How does a protein grip the edge of a β-strand? The backbone there offers hydrogen bonds, but water already satisfies them, so a binder must replace those bonds while fitting a mixture of greasy and polar side chains. That is the problem posed by this site on Ycf40 from Cyanidioschyzon merolae.

Target sequence: MLVIYINGHLTLFKRVMTLQELLDFLKAPLHLITVELNGKVVPSGQWKSISLKSRDRLEIITFAPGG

Starting nanobody: QVQLVESGGGLVQAGDSLRLSCAASGRTDSILGMGWFRQALGKEREFVAVIVWSDGSPYYTDSVKGRFTISRDNAKNTVYLQMNSLKPEDTAVYYCARADGDFVTVTKPGAPGIYWGQGTQVTVSS

A model of the two together, with the target as the first chain:
Amino acid sequence: MLVIYINGHLTLFKRVMTLQELLDFLKAPLHLITVELNGKVVPSGQWKSISLKSRDRLEIITFAPGG
Amino acid sequence: QVQLVESGGGLVQAGDSLRLSCAASGRTDSILGMGWFRQALGKEREFVAVIVWSDGSPYYTDSVKGRFTISRDNAKNTVYLQMNSLKPEDTAVYYCARADGDFVTVTKPGAPGIYWGQGTQVTVSS
Repeated sequence: MLVIYINGHLTLFKRVMTLQELLDFLKAPLHLITVELNGKVVPSGQWKSISLKSRDRLEIITFAPGG
Repeated sequence: QVQLVESGGGLVQAGDSLRLSCAASGRTDSILGMGWFRQALGKEREFVAVIVWSDGSPYYTDSVKGRFTISRDNAKNTVYLQMNSLKPEDTAVYYCARADGDFVTVTKPGAPGIYWGQGTQVTVSS
């Protein structure tokens, strides 16, 4: 079981995941996002090596065209 | 079929305590967590607390931390909310909630995978 905050919302997951697995599960537009984990930006090259743990705080920031 | 039966609501004075309980029936192998929401008159339903079913870890909204305690009886599929130091602003209908499936966002209104009880009124007078 994994229990994390995503963009301020508490979410329960049936299984543990890496950051890459979570982003794939959410179908996030990987080339258009910045990811912060516990207040720190995580480069995309590290997403597969980071195992999320309960109480982690994840911010997924999606770029908008022209903005 | 999933059914949730709440009890324990009532009218109390500020500073008093109440204990809510909620028994779940139906499938138990898909429970992610159980918890409580509340809805005050004229307001949106808001998250109060959830207990993770696998390990009993509790999570609370900030306004109830230190005053409310969520607990469970795993053998009875029952969740409890001990509400201490009640304030008039805690007045609401309290809904038992059960989160099922592969994932659930418990703090978003209308999230899929949440089953609701019928609610129990808690009224705290000053």

Numbering runs sequentially along each chain, with no antibody scheme. All structures and binding changes here come from a computational model assessing predicted interfaces, not from measurement.

At the start, the nanobody's CDR3 loop pairs with the target's backbone at Leu10, Leu12 and Lys14, while CDR1 and CDR2 cover the target's Met1, Val3 and Arg55. Each variant is compared with the parent, the best design so far.

## A hydroxyl and a charge

What happens if CDR3 takes phenylalanine 103 to tyrosine and threonine 107 to lysine? The pair is predicted to weaken binding. In the parent, Phe103 lies against the target's Phe13 and Phe25, and Thr107 hydrogen-bonds to its His9 and Leu10 backbone. Losing the threonine hydroxyl might matter, but the variant cannot be placed reliably, so its contacts are unknown.

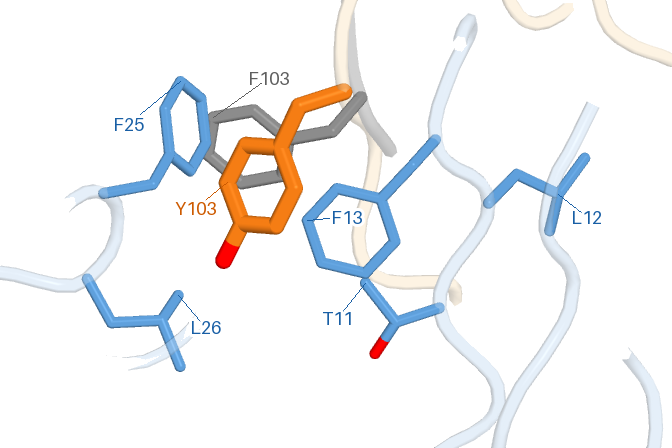
Phenylalanine 103 to tyrosine near the target's Phe13 and Phe25, with the old side chain gray, the new one orange and target residues blue. Each close-up shows one of several predicted models, with close polar atoms joined by dashes; the text follows the consensus of the predictions, so the two can differ.

## Positions 50 and 103

And if phenylalanine 103 to tyrosine comes with valine 50 to isoleucine in CDR2? This is predicted to be harmless, though no gain, and the parent stays. Tyr103 keeps the aromatic contacts, and Ile50, like valine, only grazes the target's Leu10 and Leu12. Thr107 stops resting against that Leu10. The site seems to tolerate tyrosine.

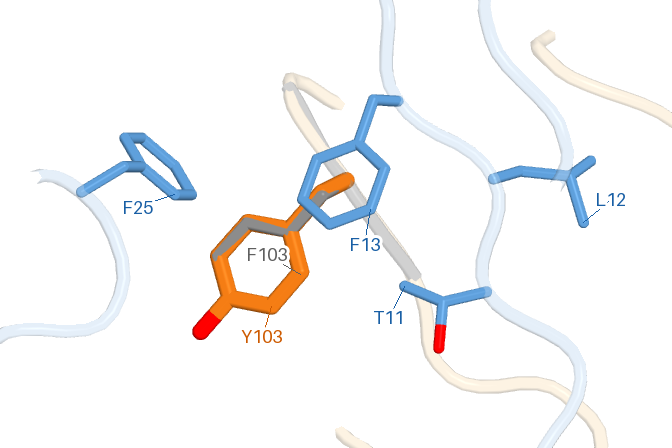
Phenylalanine 103 to tyrosine beside the target's Phe13 and Phe25.

## Arginine in CDR2

How does leucine 32 to valine, in CDR1, fare with tyrosine 59 to arginine, in CDR2? The variant scores far below the parent. Leu32 normally nestles among the target's Met1, Leu12 and Lys14, and Tyr59 covers its Val3, Leu10 and Arg55. No dependable pose emerges, but valine may fall short, and arginine could be repelled by Arg55.

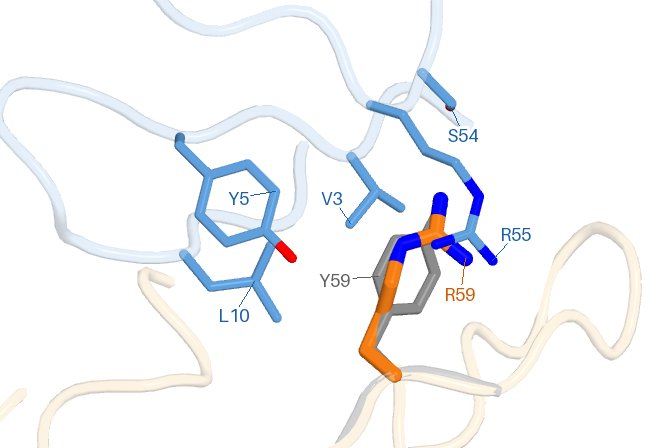
Tyrosine 59 to arginine, laid onto the parent's pose near the target's Val3, Leu10 and Arg55.

## Close chemical relatives

Does the interface notice leucine 32 to isoleucine and threonine 107 to serine? It does: binding is predicted to weaken. Isoleucine moves the branch closer to the backbone, and serine keeps the hydroxyl but drops a methyl. Either could loosen the fit, against the target's Leu12 or Leu10 respectively, though the variant's position is too uncertain to tell.

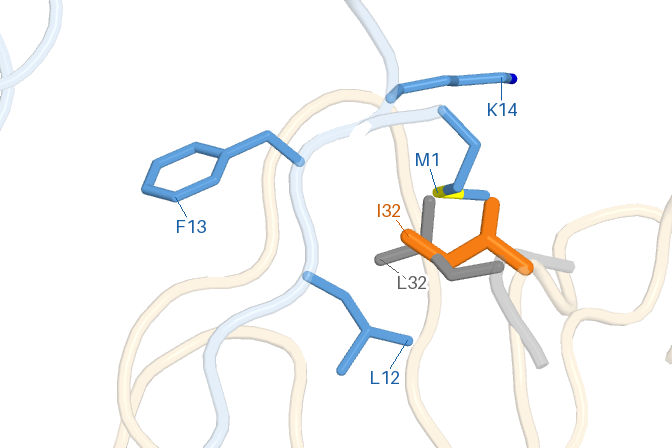
Leucine 32 to isoleucine among the target's Met1, Leu12 and Lys14.

## Larger residues in CDR1 and CDR2

What about leucine 32 to arginine with serine 54 to phenylalanine? The variant is less likely to bind, by the model, and finds no settled pose. The binder's Ser54 only brushes the target's Met1, so a ring might add contact or simply crowd it. Arginine, meanwhile, brings positive charge to a greasy spot beside the target's Lys14.

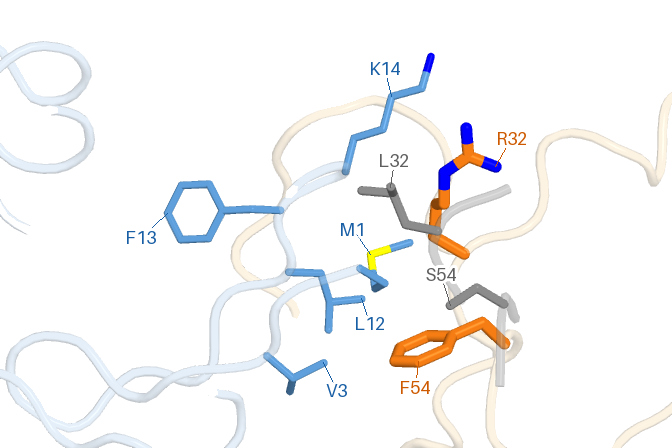
Leucine 32 to arginine and serine 54 to phenylalanine near the target's Met1, Leu12 and Lys14.

## Shifting the charge

Suppose we make tyrosine 59 to lysine and, in CDR3, aspartate 102 to asparagine? The combination is predicted to be very harmful. Asp102 bonds to the target's Lys14 through its backbone, which asparagine could also do. But both edits make the binder more positive near the target's Lys14 and Arg55, and the ring at 59 is gone. These remain suspicions, since the docking is unreliable.

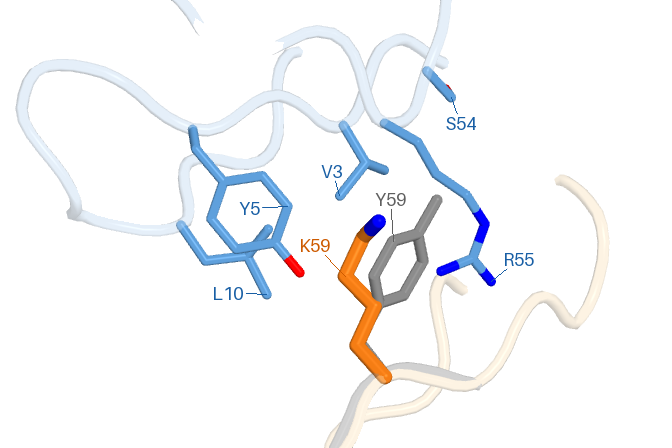
Tyrosine 59 to lysine, laid onto the parent's pose near the target's Val3 and Arg55.

## Two aliphatic side chains

What if leucine 32 to valine is paired with tyrosine 59 to leucine? Predicted binding weakens greatly, with no trustworthy pose. Leucine is uncharged, so repulsion by the target's Arg55 cannot explain every loss involving position 59. The broad ring may be what counts, although the shorter residue at 32 could also be responsible.

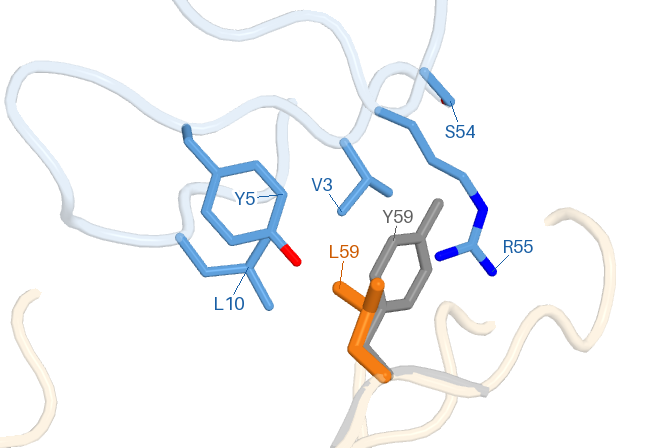
Tyrosine 59 to leucine, laid onto the parent's pose near the target's Val3, Leu10 and Arg55.

## Moving a methyl

How do glycine 33 to alanine, in CDR1, and threonine 107 to serine fare together? They score below the parent. Gly33 just reaches the target's Leu12, and a methyl there could crowd it or restrict the loop. Serine at 107 has now appeared in two weaker variants, but neither isolates it or yields a clear structure.

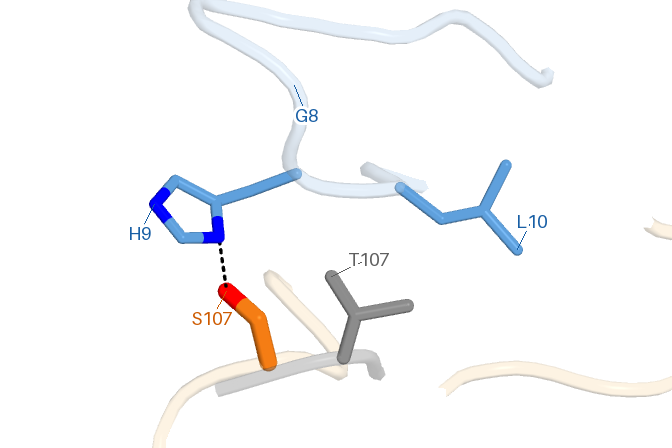
Threonine 107 to serine beside the target's His9 and Leu10.

## Bulk along CDR3

Is there room for valine 104 to isoleucine and valine 106 to phenylalanine? This pairing is predicted to be harmful. The parent's Val104 and Val106 make backbone hydrogen bonds with the target's Leu12 and Leu10, respectively, and Val106 touches both leucine side chains. Extra bulk might disturb the pairing, but the model cannot position the variant, leaving the cause open.

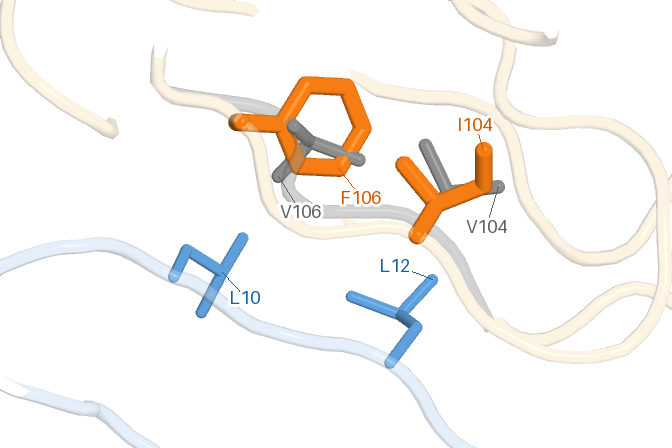
Valine 106 to phenylalanine and valine 104 to isoleucine by the target's Leu10 and Leu12.

## Positions 50 and 106

What if valine 106 to phenylalanine comes instead with valine 50 to isoleucine? Binding is predicted to strengthen, and this variant becomes the parent. Ile50 now presses against the target's Leu10 and Leu12. Phe106 gives up Leu12 but keeps Leu10 and adds a backbone bond to His9.

The binder's framework Phe47 also reaches the target's Tyr5, Asp102 settles against Lys14, and Tyr59 trades Leu10 for the target's Ser54. Thr105 loses its contact with the target's His9, and Thr107 its hydrogen bond there. Neither edit helped with its earlier partner, so they may work jointly to bury the leucines.

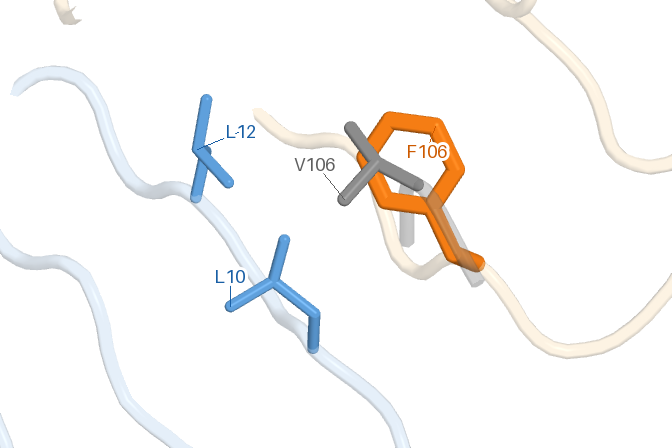
Valine 106 to phenylalanine beside the target's Leu10 and Leu12.

## Neighbors in CDR3

Will valine 104 to glutamine and threonine 105 to phenylalanine build on that? The variant scores below its parent. Gln104 keeps the backbone bond to the target's Leu12. Phe105 touches the target's Thr11 and Leu26, but cannot hydrogen-bond to Thr11 as threonine did. Despite some gains elsewhere, Phe47 leaves the target's Tyr5 and Ile50 leaves its Leu10, suggesting that the new contacts do not repay the old.

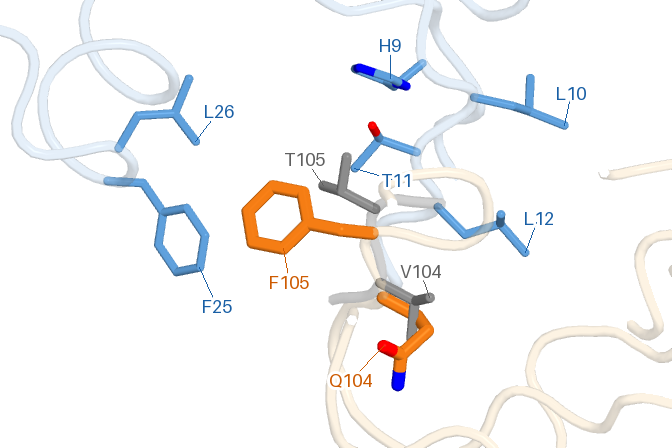
Threonine 105 to phenylalanine and valine 104 to glutamine near the target's Thr11, Leu12 and Leu26.

## Two aromatic rings

Can the interface take glycine 33 to phenylalanine and, in CDR2, valine 52 to tyrosine? Binding is predicted to weaken sharply. Gly33 lies close to the target's Leu12, and Val52 already meets its Met1. Large rings plausibly overfill this space, though no convincing pose is available to confirm a clash.

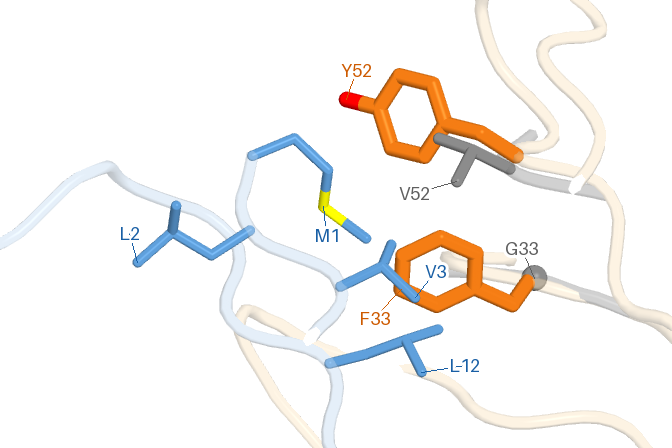
Valine 52 to tyrosine and glycine 33 to phenylalanine, laid onto the parent's pose near the target's Met1 and Leu12.

## Flexibility and rigidity

What follows from isoleucine 50 to methionine with valine 104 to proline? The variant is far less likely to bind, by the model. Met50 still touches the target's Leu10 and Leu12, and Pro104 retains a backbone bond to Leu12. Yet proline has no amide hydrogen to donate and suits strand pairing poorly. That may explain why Leu32 slips off the target's Leu12 and Phe47 off its Tyr5, though methionine could contribute.

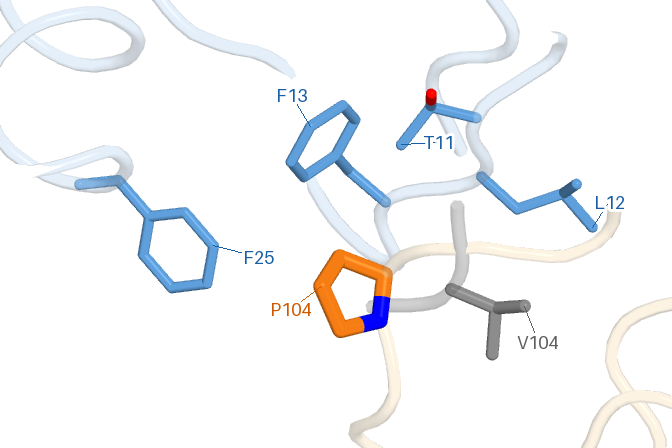
Valine 104 to proline near the target's Thr11, Leu12 and Phe13.

## Asparagine and lysine

How about serine 30 to asparagine, in CDR1, with threonine 107 to lysine? The pair is predicted to be helpful, and both edits carry forward. Position 30 has no lasting contact with the target before or after. Lys107 leans against the target's His9 as threonine did, while Phe106 loses its backbone bond to that histidine.

These contacts do not explain the gain. Lysine at 107 appeared in a weaker variant earlier, but this parent has already lost the threonine's hydrogen bond to His9, so the replacement may cost less.

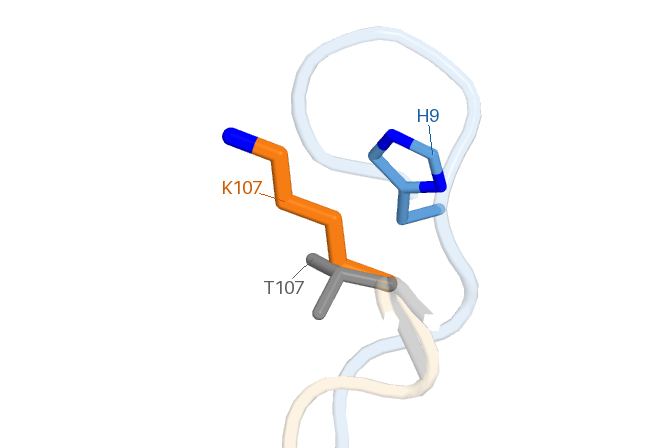
Threonine 107 to lysine beside the target's His9.

## Revisiting starting residues

What do phenylalanine 106 to valine and lysine 107 to threonine do now? They score far below the parent. Val106 regains the target's Leu12, and Thr107 recovers hydrogen bonds to its His9 and Leu10 backbone. However, Asp102 loses its salt bridge and side-chain contact with the target's Lys14, and Tyr59 parts from the target's Ser54. Local bonds, it seems, can come at the expense of the wider fit.

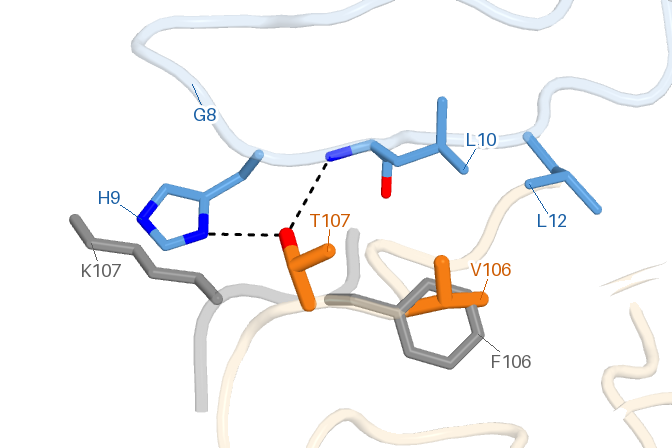
Phenylalanine 106 to valine and lysine 107 to threonine near the target's His9, Leu10 and Leu12.

## Two hydroxyls in CDR3

What does phenylalanine 103 to tyrosine do alongside glycine 110 to serine? Together they are predicted to strengthen binding, giving a new parent. Tyr103 keeps the target's Thr11, Phe13 and Phe25 but lets go of Leu26. Position 110 makes no persistent contact with either side chain. Serine might steady the loop, but the contacts offer no clear reason, and neither edit can claim the credit alone.

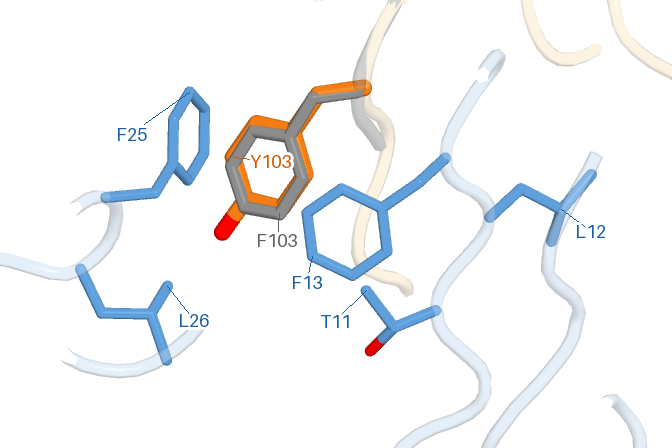
Phenylalanine 103 to tyrosine near the target's Thr11, Phe13, Phe25 and Leu26.

## Exchanging rings

Are tyrosine 59 to histidine and tyrosine 103 to phenylalanine fair exchanges? The variant is less likely to bind, by the model. His59 still meets the target's Val3 and Arg55, but loses tyrosine's contact and hydrogen bond with the target's Ser54, perhaps for lack of reach. Phe103 regains the target's Leu26, without rescuing the pair.

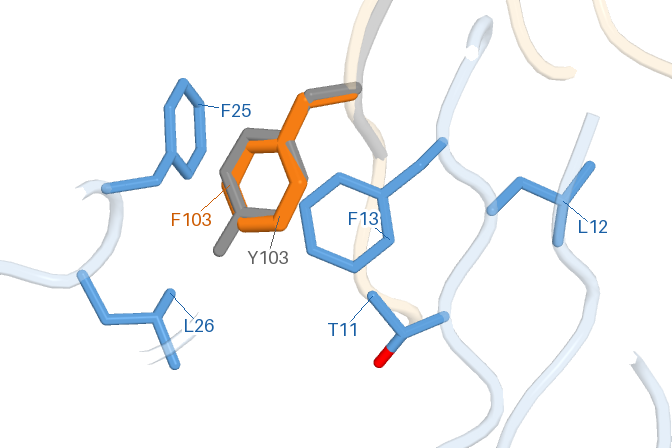
Tyrosine 103 to phenylalanine near the target's Phe13, Phe25 and Leu26.

## Long, charged side chains

What comes of aspartate 102 to glutamate with tyrosine 103 to arginine? The pair is predicted to be very harmful, so the parent stands. Glu102 keeps the links to the target's Lys14 and adds a salt bridge to its Arg15. Arg103 touches the target's Phe13 and bonds to the Phe25 backbone, but no longer lies against Thr11 or Phe25. Phe47 also loses the target's Tyr5. An exposed salt bridge probably cannot repay the lost aromatic packing.

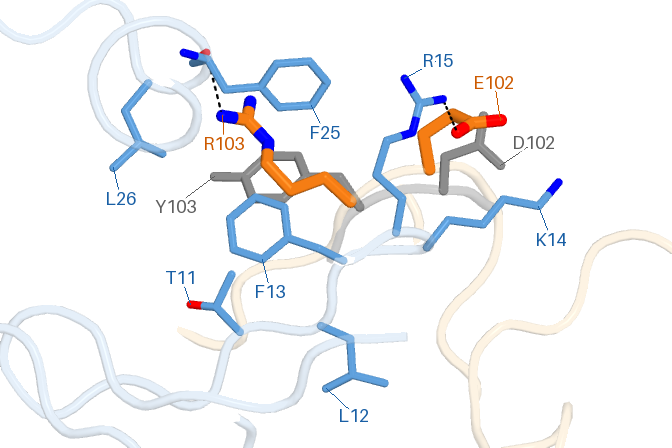
Tyrosine 103 to arginine and aspartate 102 to glutamate near the target's Phe13, Lys14, Arg15 and Phe25.

## What the target wants

The best design carries serine 30 to asparagine, valine 50 to isoleucine, phenylalanine 103 to tyrosine, valine 106 to phenylalanine, threonine 107 to lysine and glycine 110 to serine. It scores far above the start, with a confidently predicted interface.

Final nanobody: QVQLVESGGGLVQAGDSLRLSCAASGRTDNILGMGWFRQALGKEREFVAIIVWSDGSPYYTDSVKGRFTISRDNAKNTVYLQMNSLKPEDTAVYYCARADGDYVTFKKPSAPGIYWGQGTQVTVSS

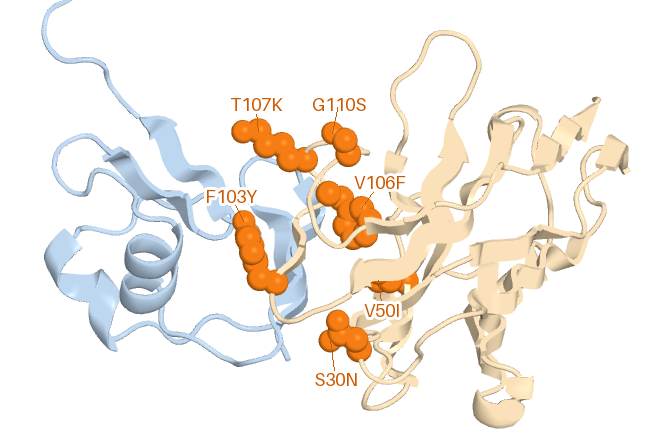
The final complex, with the target pale blue, the binder pale orange and side chains that differ from the start as orange spheres.

The predictions favor a CDR3 whose backbone at 102, 104 and 106 pairs with the target's Lys14, Leu12 and Leu10. Along it, they favor an acid at 102 for Lys14, an aromatic ring at 103 for Phe13 and Phe25, valine at 104 and threonine's hydroxyl at 105 for Thr11. Phe106, with Ile50 alongside, covers the target's Leu10, and Lys107 suits its His9 in that setting.

Around this strand, the model prefers Leu32 and a compact Val52 against the target's Met1, Phe47 against its Tyr5, and Tyr59 spanning its Val3, Ser54 and Arg55. It disfavors variants with positive charge at 32, 59 or 103, bulky rings at 33 and 52, or proline in the paired strand. Because every edit came with a partner, these preferences are best read as combinations.